User: The target is an N-acetyltransferase domain-containing protein from Pseudomonadota: MTGIQCLITPAWTPDVAHTLHPLDDEAAFAASFALMQQLRPHLSCPERYVAQLTRQTQQGYRLLGARDAERIVGLAGYRLQENLIYGRFVYIDDLVVTPDLQRSGLGAQLLDTVRAEALRLGCDHLVLDTGLHNALAQRFYFRCGLLSRGIHFCEDLRP

The starting design is a 92-residue minibinder: MSNRTEFLVAKKGNRTFVLIIDYDEKKFFVFGIDKETGKKIIGEFKFDEYADKLENEELINKVMDIAIKKALGEISFEEAKEKIKELFKEFN

Predicted structure:
Amino acid sequence: MTGIQCLITPAWTPDVAHTLHPLDDEAAFAASFALMQQLRPHLSCPERYVAQLTRQTQQGYRLLGARDAERIVGLAGYRLQENLIYGRFVYIDDLVVTPDLQRSGLGAQLLDTVRAEALRLGCDHLVLDTGLHNALAQRFYFRCGLLSRGIHFCEDLRP
Amino acid sequence: MSNRTEFLVAKKGNRTFVLIIDYDEKKFFVFGIDKETGKKIIGEFKFDEYADKLENEELINKVMDIAIKKALGEISFEEAKEKIKELFKEFN
């Protein structure tokens, strides 16, 4: 079979394909802990993490996972939101890929999947924040078509 | 206990496609993007009259192939509709 036959025949043959899995129960949340901890090093207790994601899910948080066999190798956590600035939108809270796959394009595929879901849900915007000191993440998001439109300000209210 | 959805992301050359299957609404949603040009493609197919057949894996894969070809501009919307109609006659 040649590439020309793949373009003409009824079967579409991708170069790379992934099935992404909604992680929506306590066991799935627990399985995601190790990779999420790489993004969020302050997380120390799997049980508290699962409880927190359960509460966040009640407020619209959703988690997509990419697997390589049994191992979770990528995560995208996002929330359906609404406010006066953006109308209905998706906010991406968490985006992480295991270090050995960070050059594979999986991060962009996760982002594209969340973008598609936001469009399917009728959202007008896809929004996220990354740190001012994280130049590599900033480059990644610019390459994915996002624009920088604001500065995130925060105040710690509890020492 | 939420809506049953599945997500397939696939890459061919500079193009990335996301297929979202909503089993509750009986719809396919297709998003495509050409990473080189930034061109985006959005499509949705409602299969209410074909709902009983969505669980046939061979049929779903062939519908996905047609939907992706339409999203790529390789066939027109009317061609995709006719191909899907013929496909569903075959599985009756």

Where do they meet?

Reply: The binder's first strand pairs with the target strand carrying H18 and L20, while its sheet covers the target helix bearing D112, T113, A116, L119 and R120. All structures here, and all verdicts on binding, are computed rather than measured.

User: Binder D22 forms a salt bridge with target R120, and binder D65 touches target W12 and hydrogen-bonds to its backbone. Would D22E/D65E leave binding unaffected?

Reply: No, predicted binding drops sharply, so the start remains the parent sequence. This candidate has no reliable placement. Both charges are preserved, which suggests that added length matters at one position or both.

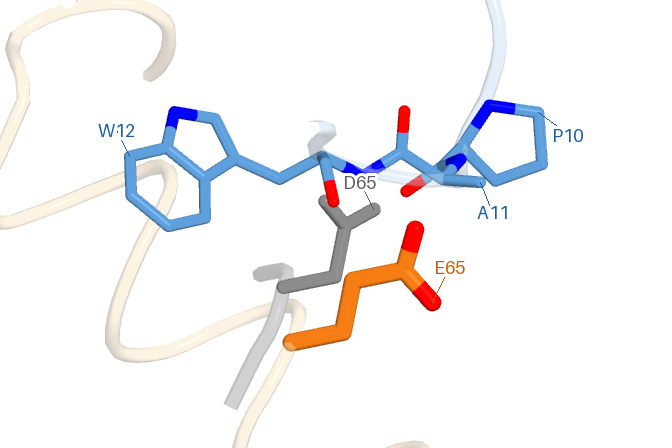
D65E overlaid on the parent's pose near target P10, A11 and W12, with the old side chain gray, the new one orange and target residues blue. Dashes in these pictures mark polar contacts in a single prediction; a bond that most other predictions lack is treated as absent in the text.

User: Binder V9 pairs its backbone with target H18 and touches H18, L20 and Q109. How does V9D/D22E change affinity?

Reply: It is predicted to lower it greatly, and the pose is uncertain. Burying a charge beside target L20 could be costly, though D22E may contribute.

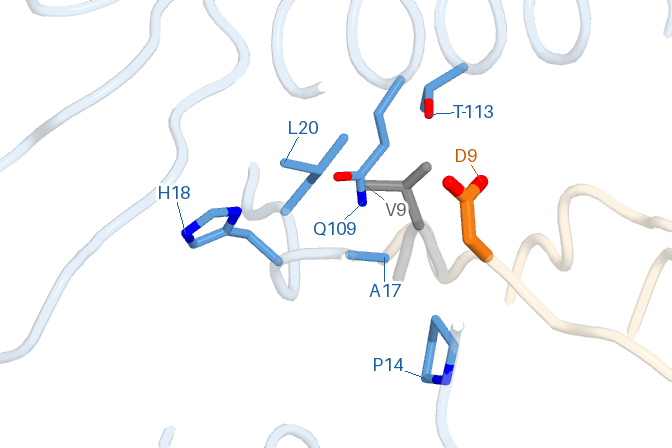
V9D among target H18, L20, Q109 and T113.

User: The backbone of binder loop residue G13 hydrogen-bonds to target D15. Is binding enhanced by V9Q/G13Y?

Reply: No, predicted binding is greatly diminished, with no trustworthy pose. Glutamine may be too polar for valine's place, or the loop may need glycine's flexibility.

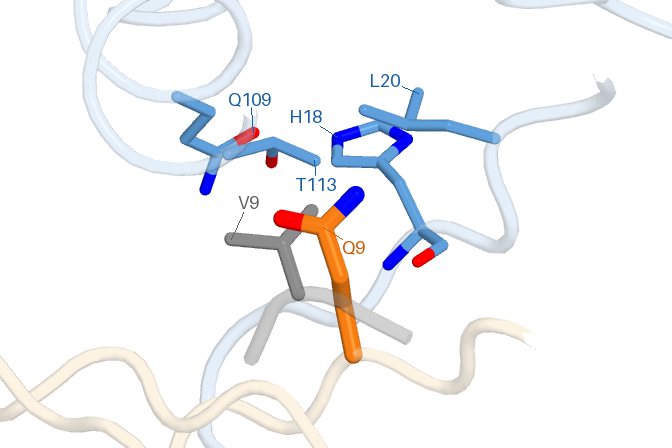
V9Q overlaid on the parent's pose beside target H18, L20, Q109 and T113.

User: Binder A10 nestles against target W12, P14 and A17, and binder F29, on the third strand, covers target A116, L119 and R120. Does A10E/F29I reduce the hold?

Reply: Yes, the modelled hold is reduced. Of those target partners, E10 keeps only A17 and I29 only R120. The binder shifts, gaining some helix contacts but losing hydrogen bonds from its K11 and K12 to the target loop. Glutamate may suit that largely nonpolar spot poorly, but its effect is not isolated.

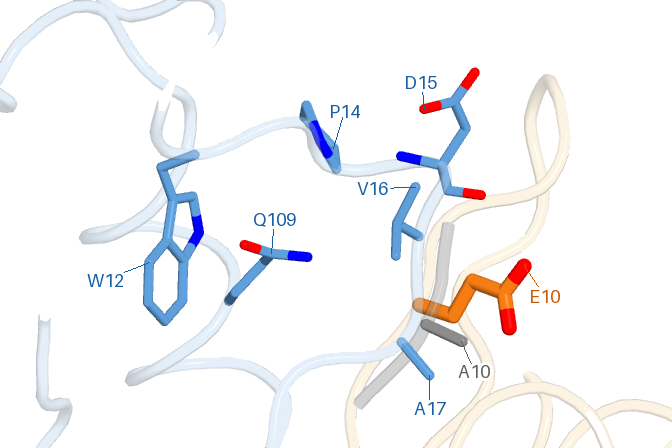
A10E with target W12, P14, D15, V16 and A17.

User: Binder F17, on the second strand, grazes target W12, and binder loop residue K35 forms a salt bridge with target D112. Is A10E/F17W/K35M an improvement?

Reply: No, it is a predicted regression, with no dependable pose. Methionine cannot keep that salt bridge, though the new charge or the bulkier ring could also be responsible.

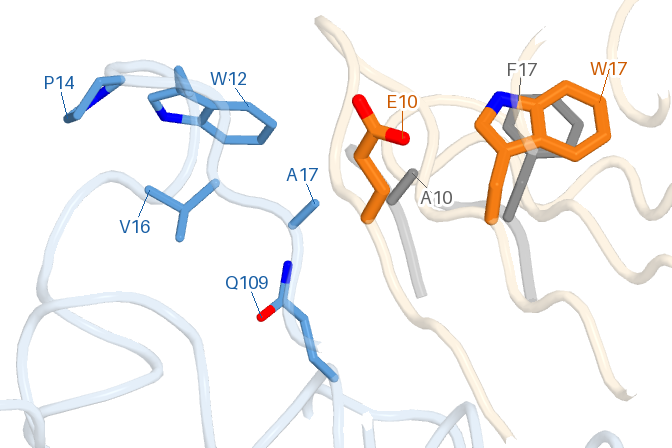
A10E and F17W near target W12, P14, V16 and A17.

User: Back at the binder positions facing target L20 and R120, is V9L/D22Q likely to hurt the interaction?

Reply: Yes, it is expected to hurt badly, and the complex is unresolved. Leucine is nonpolar but lacks valine's strand-favoring branch next to the backbone, while glutamine removes the charge opposite target R120. Either could matter.

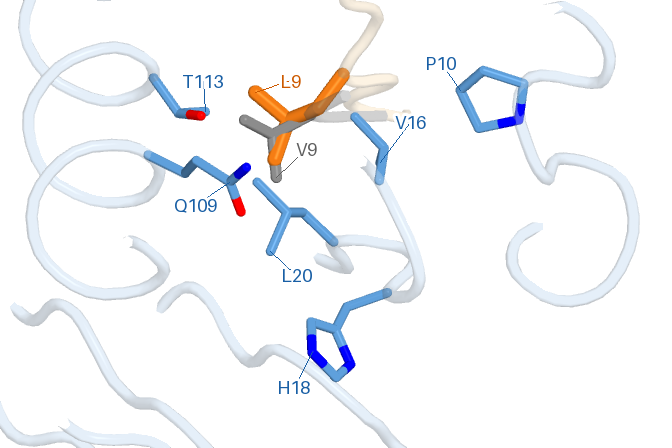
V9L beside target V16, H18, L20 and Q109.

User: Would D22E/D65Y, which alters the partners of target R120 and W12, leave binding unaffected?

Reply: No, computed binding drops. Binder E22 keeps the salt bridge, but Y65 finds no lasting contact. The pose shifts, and binder F7 and V9 lose their backbone bonds to target L20 and H18. New helix contacts apparently cannot replace that strand pairing.

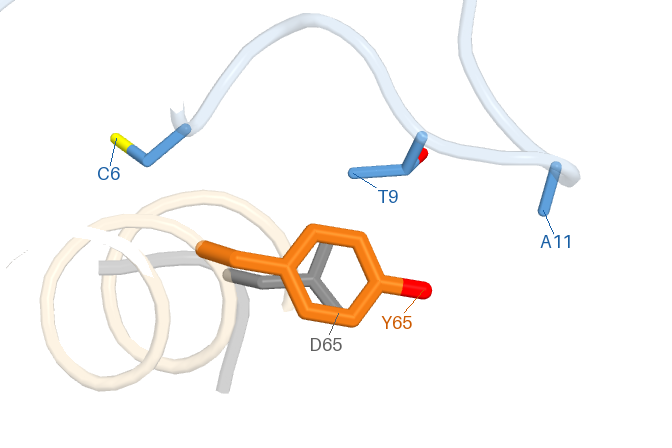
D65Y near target C6, T9 and A11, with the old binder overlaid on the new pose.

User: How does V9L/F29E change affinity, given that V9 lies against target L20 and F29 against the target helix?

Reply: It is predicted to lower it greatly, leaving no credible pose. Glutamate might complement target R120, but would cover A116 and L119 poorly, and leucine again may not fit. The parent sequence is still the start.

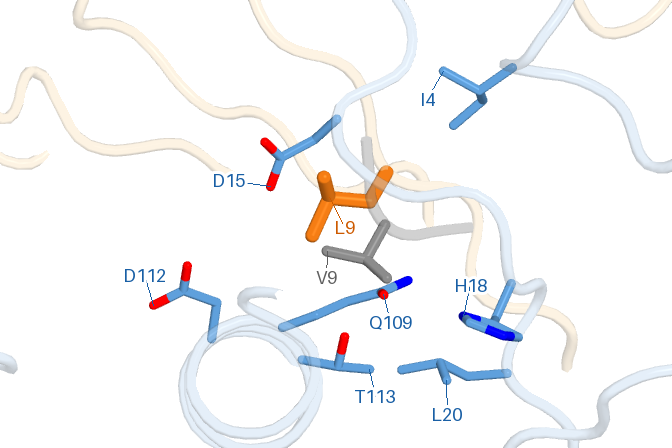
V9L with target H18, L20, Q109, D112 and T113.

User: Binder T5, on the first strand, only brushes target P22 and R120. V30 in the binder's sheet and I60 in its helix make no lasting target contact. Is binding enhanced by T5F/V30I/I60L?

Reply: Yes, predicted binding is enhanced, and this candidate becomes the parent sequence. F5 rests against target P22 and R120, and binder M1 gains a hydrogen bond to target D25, although binder D22 loses its salt bridge. An aromatic ring plausibly suits proline and arginine surfaces, but the other edits may help through the fold.

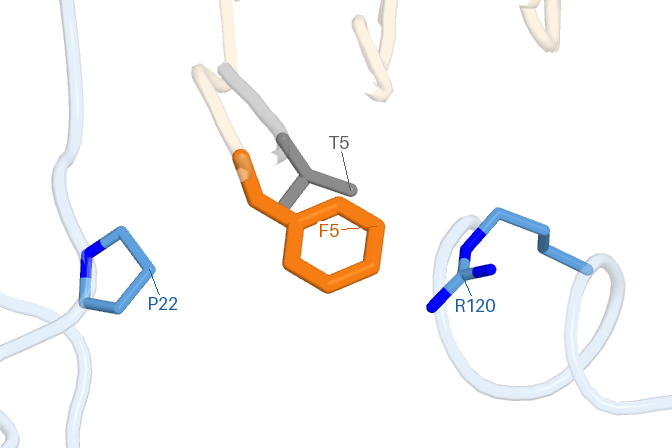
T5F beside target P22 and R120.

User: Binder strand residues R15 and F28 have no steady partner on the target. Does R15K/F28G reduce the hold?

Reply: No, the modelled hold becomes firmer, and both edits are carried forward. Neither new residue engages the target. The pose shifts, bringing binder K35 near the like charge of target R115 and removing hydrogen bonds from binder M1 and K11. These contacts do not explain the gain.

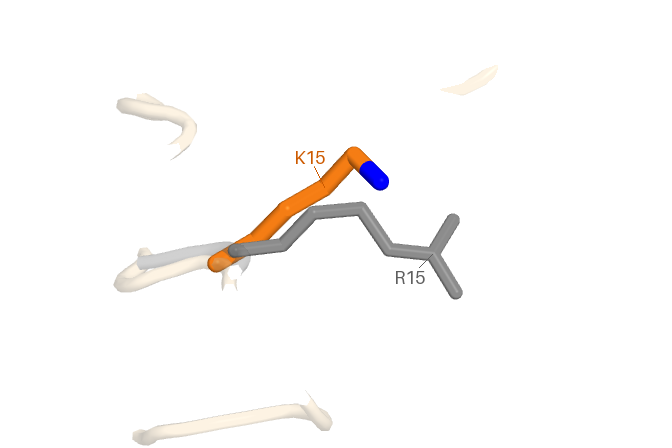
R15K, with no target residue close enough to draw.

User: Binder F7 pairs its backbone with target L20 and contacts L20, P22, L64, T113 and E117. Binder I33, on the third strand, skims target D112 and R115. Is F7M/I33S an improvement?

Reply: No, it is a large predicted regression. M7 keeps the backbone bond but loses target P22 and E117, S33 has no stable contact, and binder K35 loses its salt bridge. Methionine probably fills the ring's space less well, though serine may also weaken the sheet.

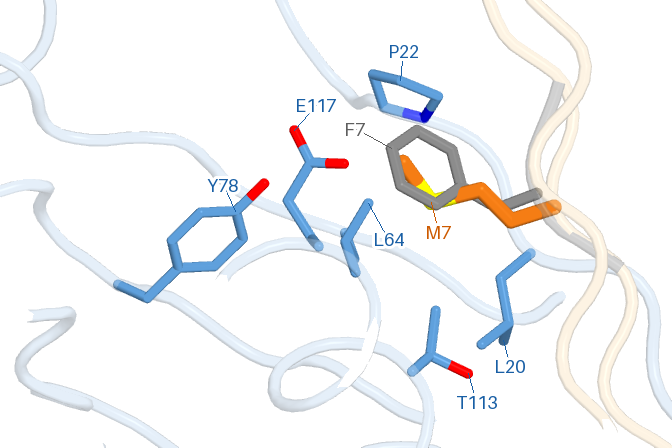
F7M among target L20, P22, L64, Y78, T113 and E117.

User: Binder A10 now touches only target A17, and K39, on the binder's fourth strand, has no regular contact. Is A10V/K39E likely to hurt?

Reply: No, the predicted interaction stays about the same, and the parent sequence is kept. V10 reaches target D15, V16 and A17, while E39 stays unengaged. The wider contact brings no net benefit in this pairing.

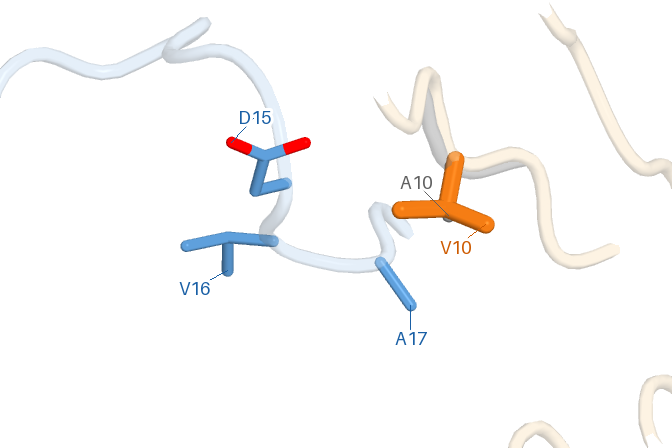
A10V beside target D15, V16 and A17.

User: Binder L8 lightly touches target A17, H18 and T19. Would L8I/A10V leave binding unaffected?

Reply: No, computed binding drops. I8 still grazes target H18 and T19, while V10 meets target P14 instead of A17. Binder K11 regains backbone bonds to target D15 and V16, so the contacts offer no clear explanation.

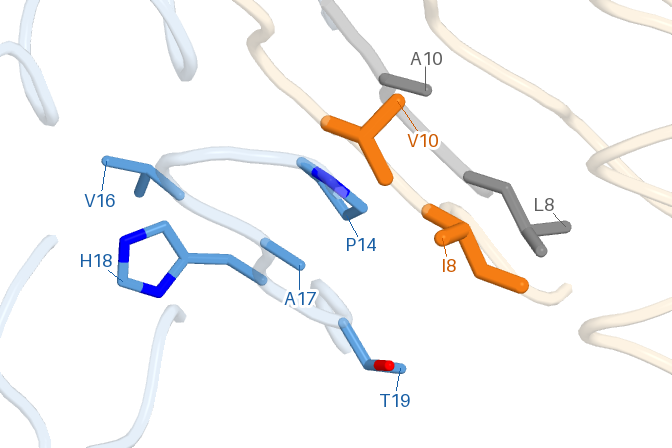
L8I and A10V with target P14, V16, A17, H18 and T19.

User: Binder F31, on the third strand, lies over target R115, A116 and L119. How does A10V/F31V change affinity?

Reply: It is predicted to raise it, making this the parent sequence. V10 contacts target D15, V16 and A17, and V31 keeps target A116 and L119. Binder I33 and K40 now reach target D112 and R115 respectively, while binder F29 and I42 lose some helix contact. A smaller residue at 31 may let the sheet settle differently, though F31V is never tried alone.

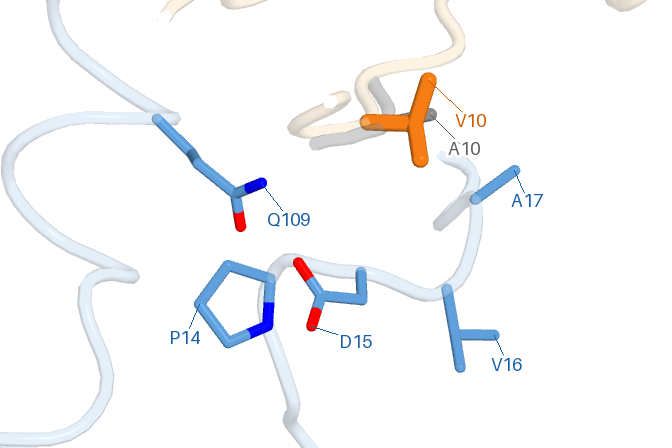
A10V near target P14, D15, V16, A17 and Q109.

User: Binder E6 rests on target T19, and binder L8 brushes target H18 and T19. Is binding enhanced by E6I/L8I?

Reply: No, predicted binding is diminished. Binder I6 touches target I4, T19 and H21, and binder I8 meets the target's own I8, so lack of contact does not explain it. Both candidates carrying L8I fare worse, which casts suspicion on that edit without isolating it.

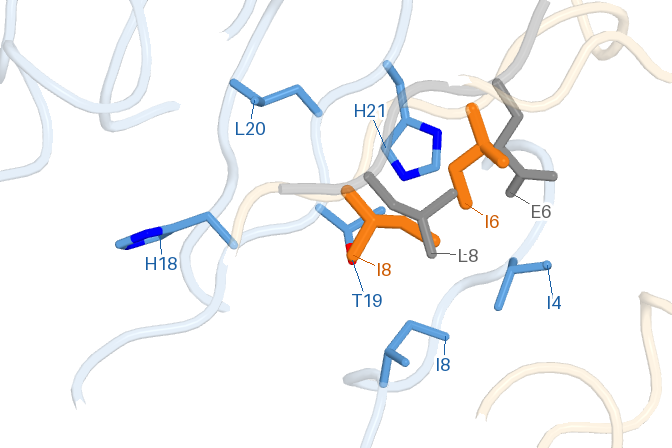
E6I and L8I with target I4, I8, H18, T19 and H21.

User: Which design comes out best?

Reply: The one carrying T5F/A10V/R15K/F28G/V30I/F31V/I60L: MSNRFEFLVVKKGNKTFVLIIDYDEKKGFIVGIDKETGKKIIGEFKFDEYADKLENEELLNKVMDIAIKKALGEISFEEAKEKIKELFKEFN

Its predicted binding is far better than the start's, and its interface is modelled with confidence.

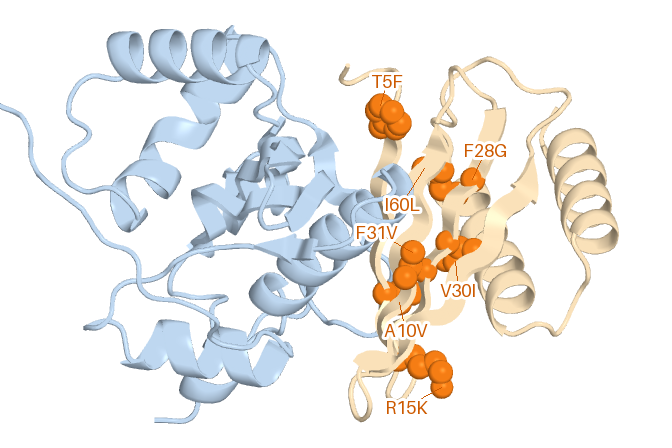
The whole final complex, with the target pale blue, the binder pale orange and side chains that differ from the start as orange spheres.

User: What does this target want from a binder?

Reply: The predictions favor a strand paired with target L20 and H18 through binder positions 7 and 9, with phenylalanine at 7 and valine at 9. On either side, they favor an aromatic residue at 5 against target R120 and a small nonpolar one at 10 against the target loop.

Over the target helix, they favor a nonpolar face made of binder V18, I20, F29 and a compact V31, with binder T16 and K35 giving target D112 a hydrogen bond and a salt bridge. The salt bridge to target R120 appears dispensable.

They disfavor aspartate, glutamine or even leucine at binder position 9, glutamate at 10, isoleucine at 8, and losing the ring at 7 or 29. Because every candidate combines edits, each of these preferences is an inference.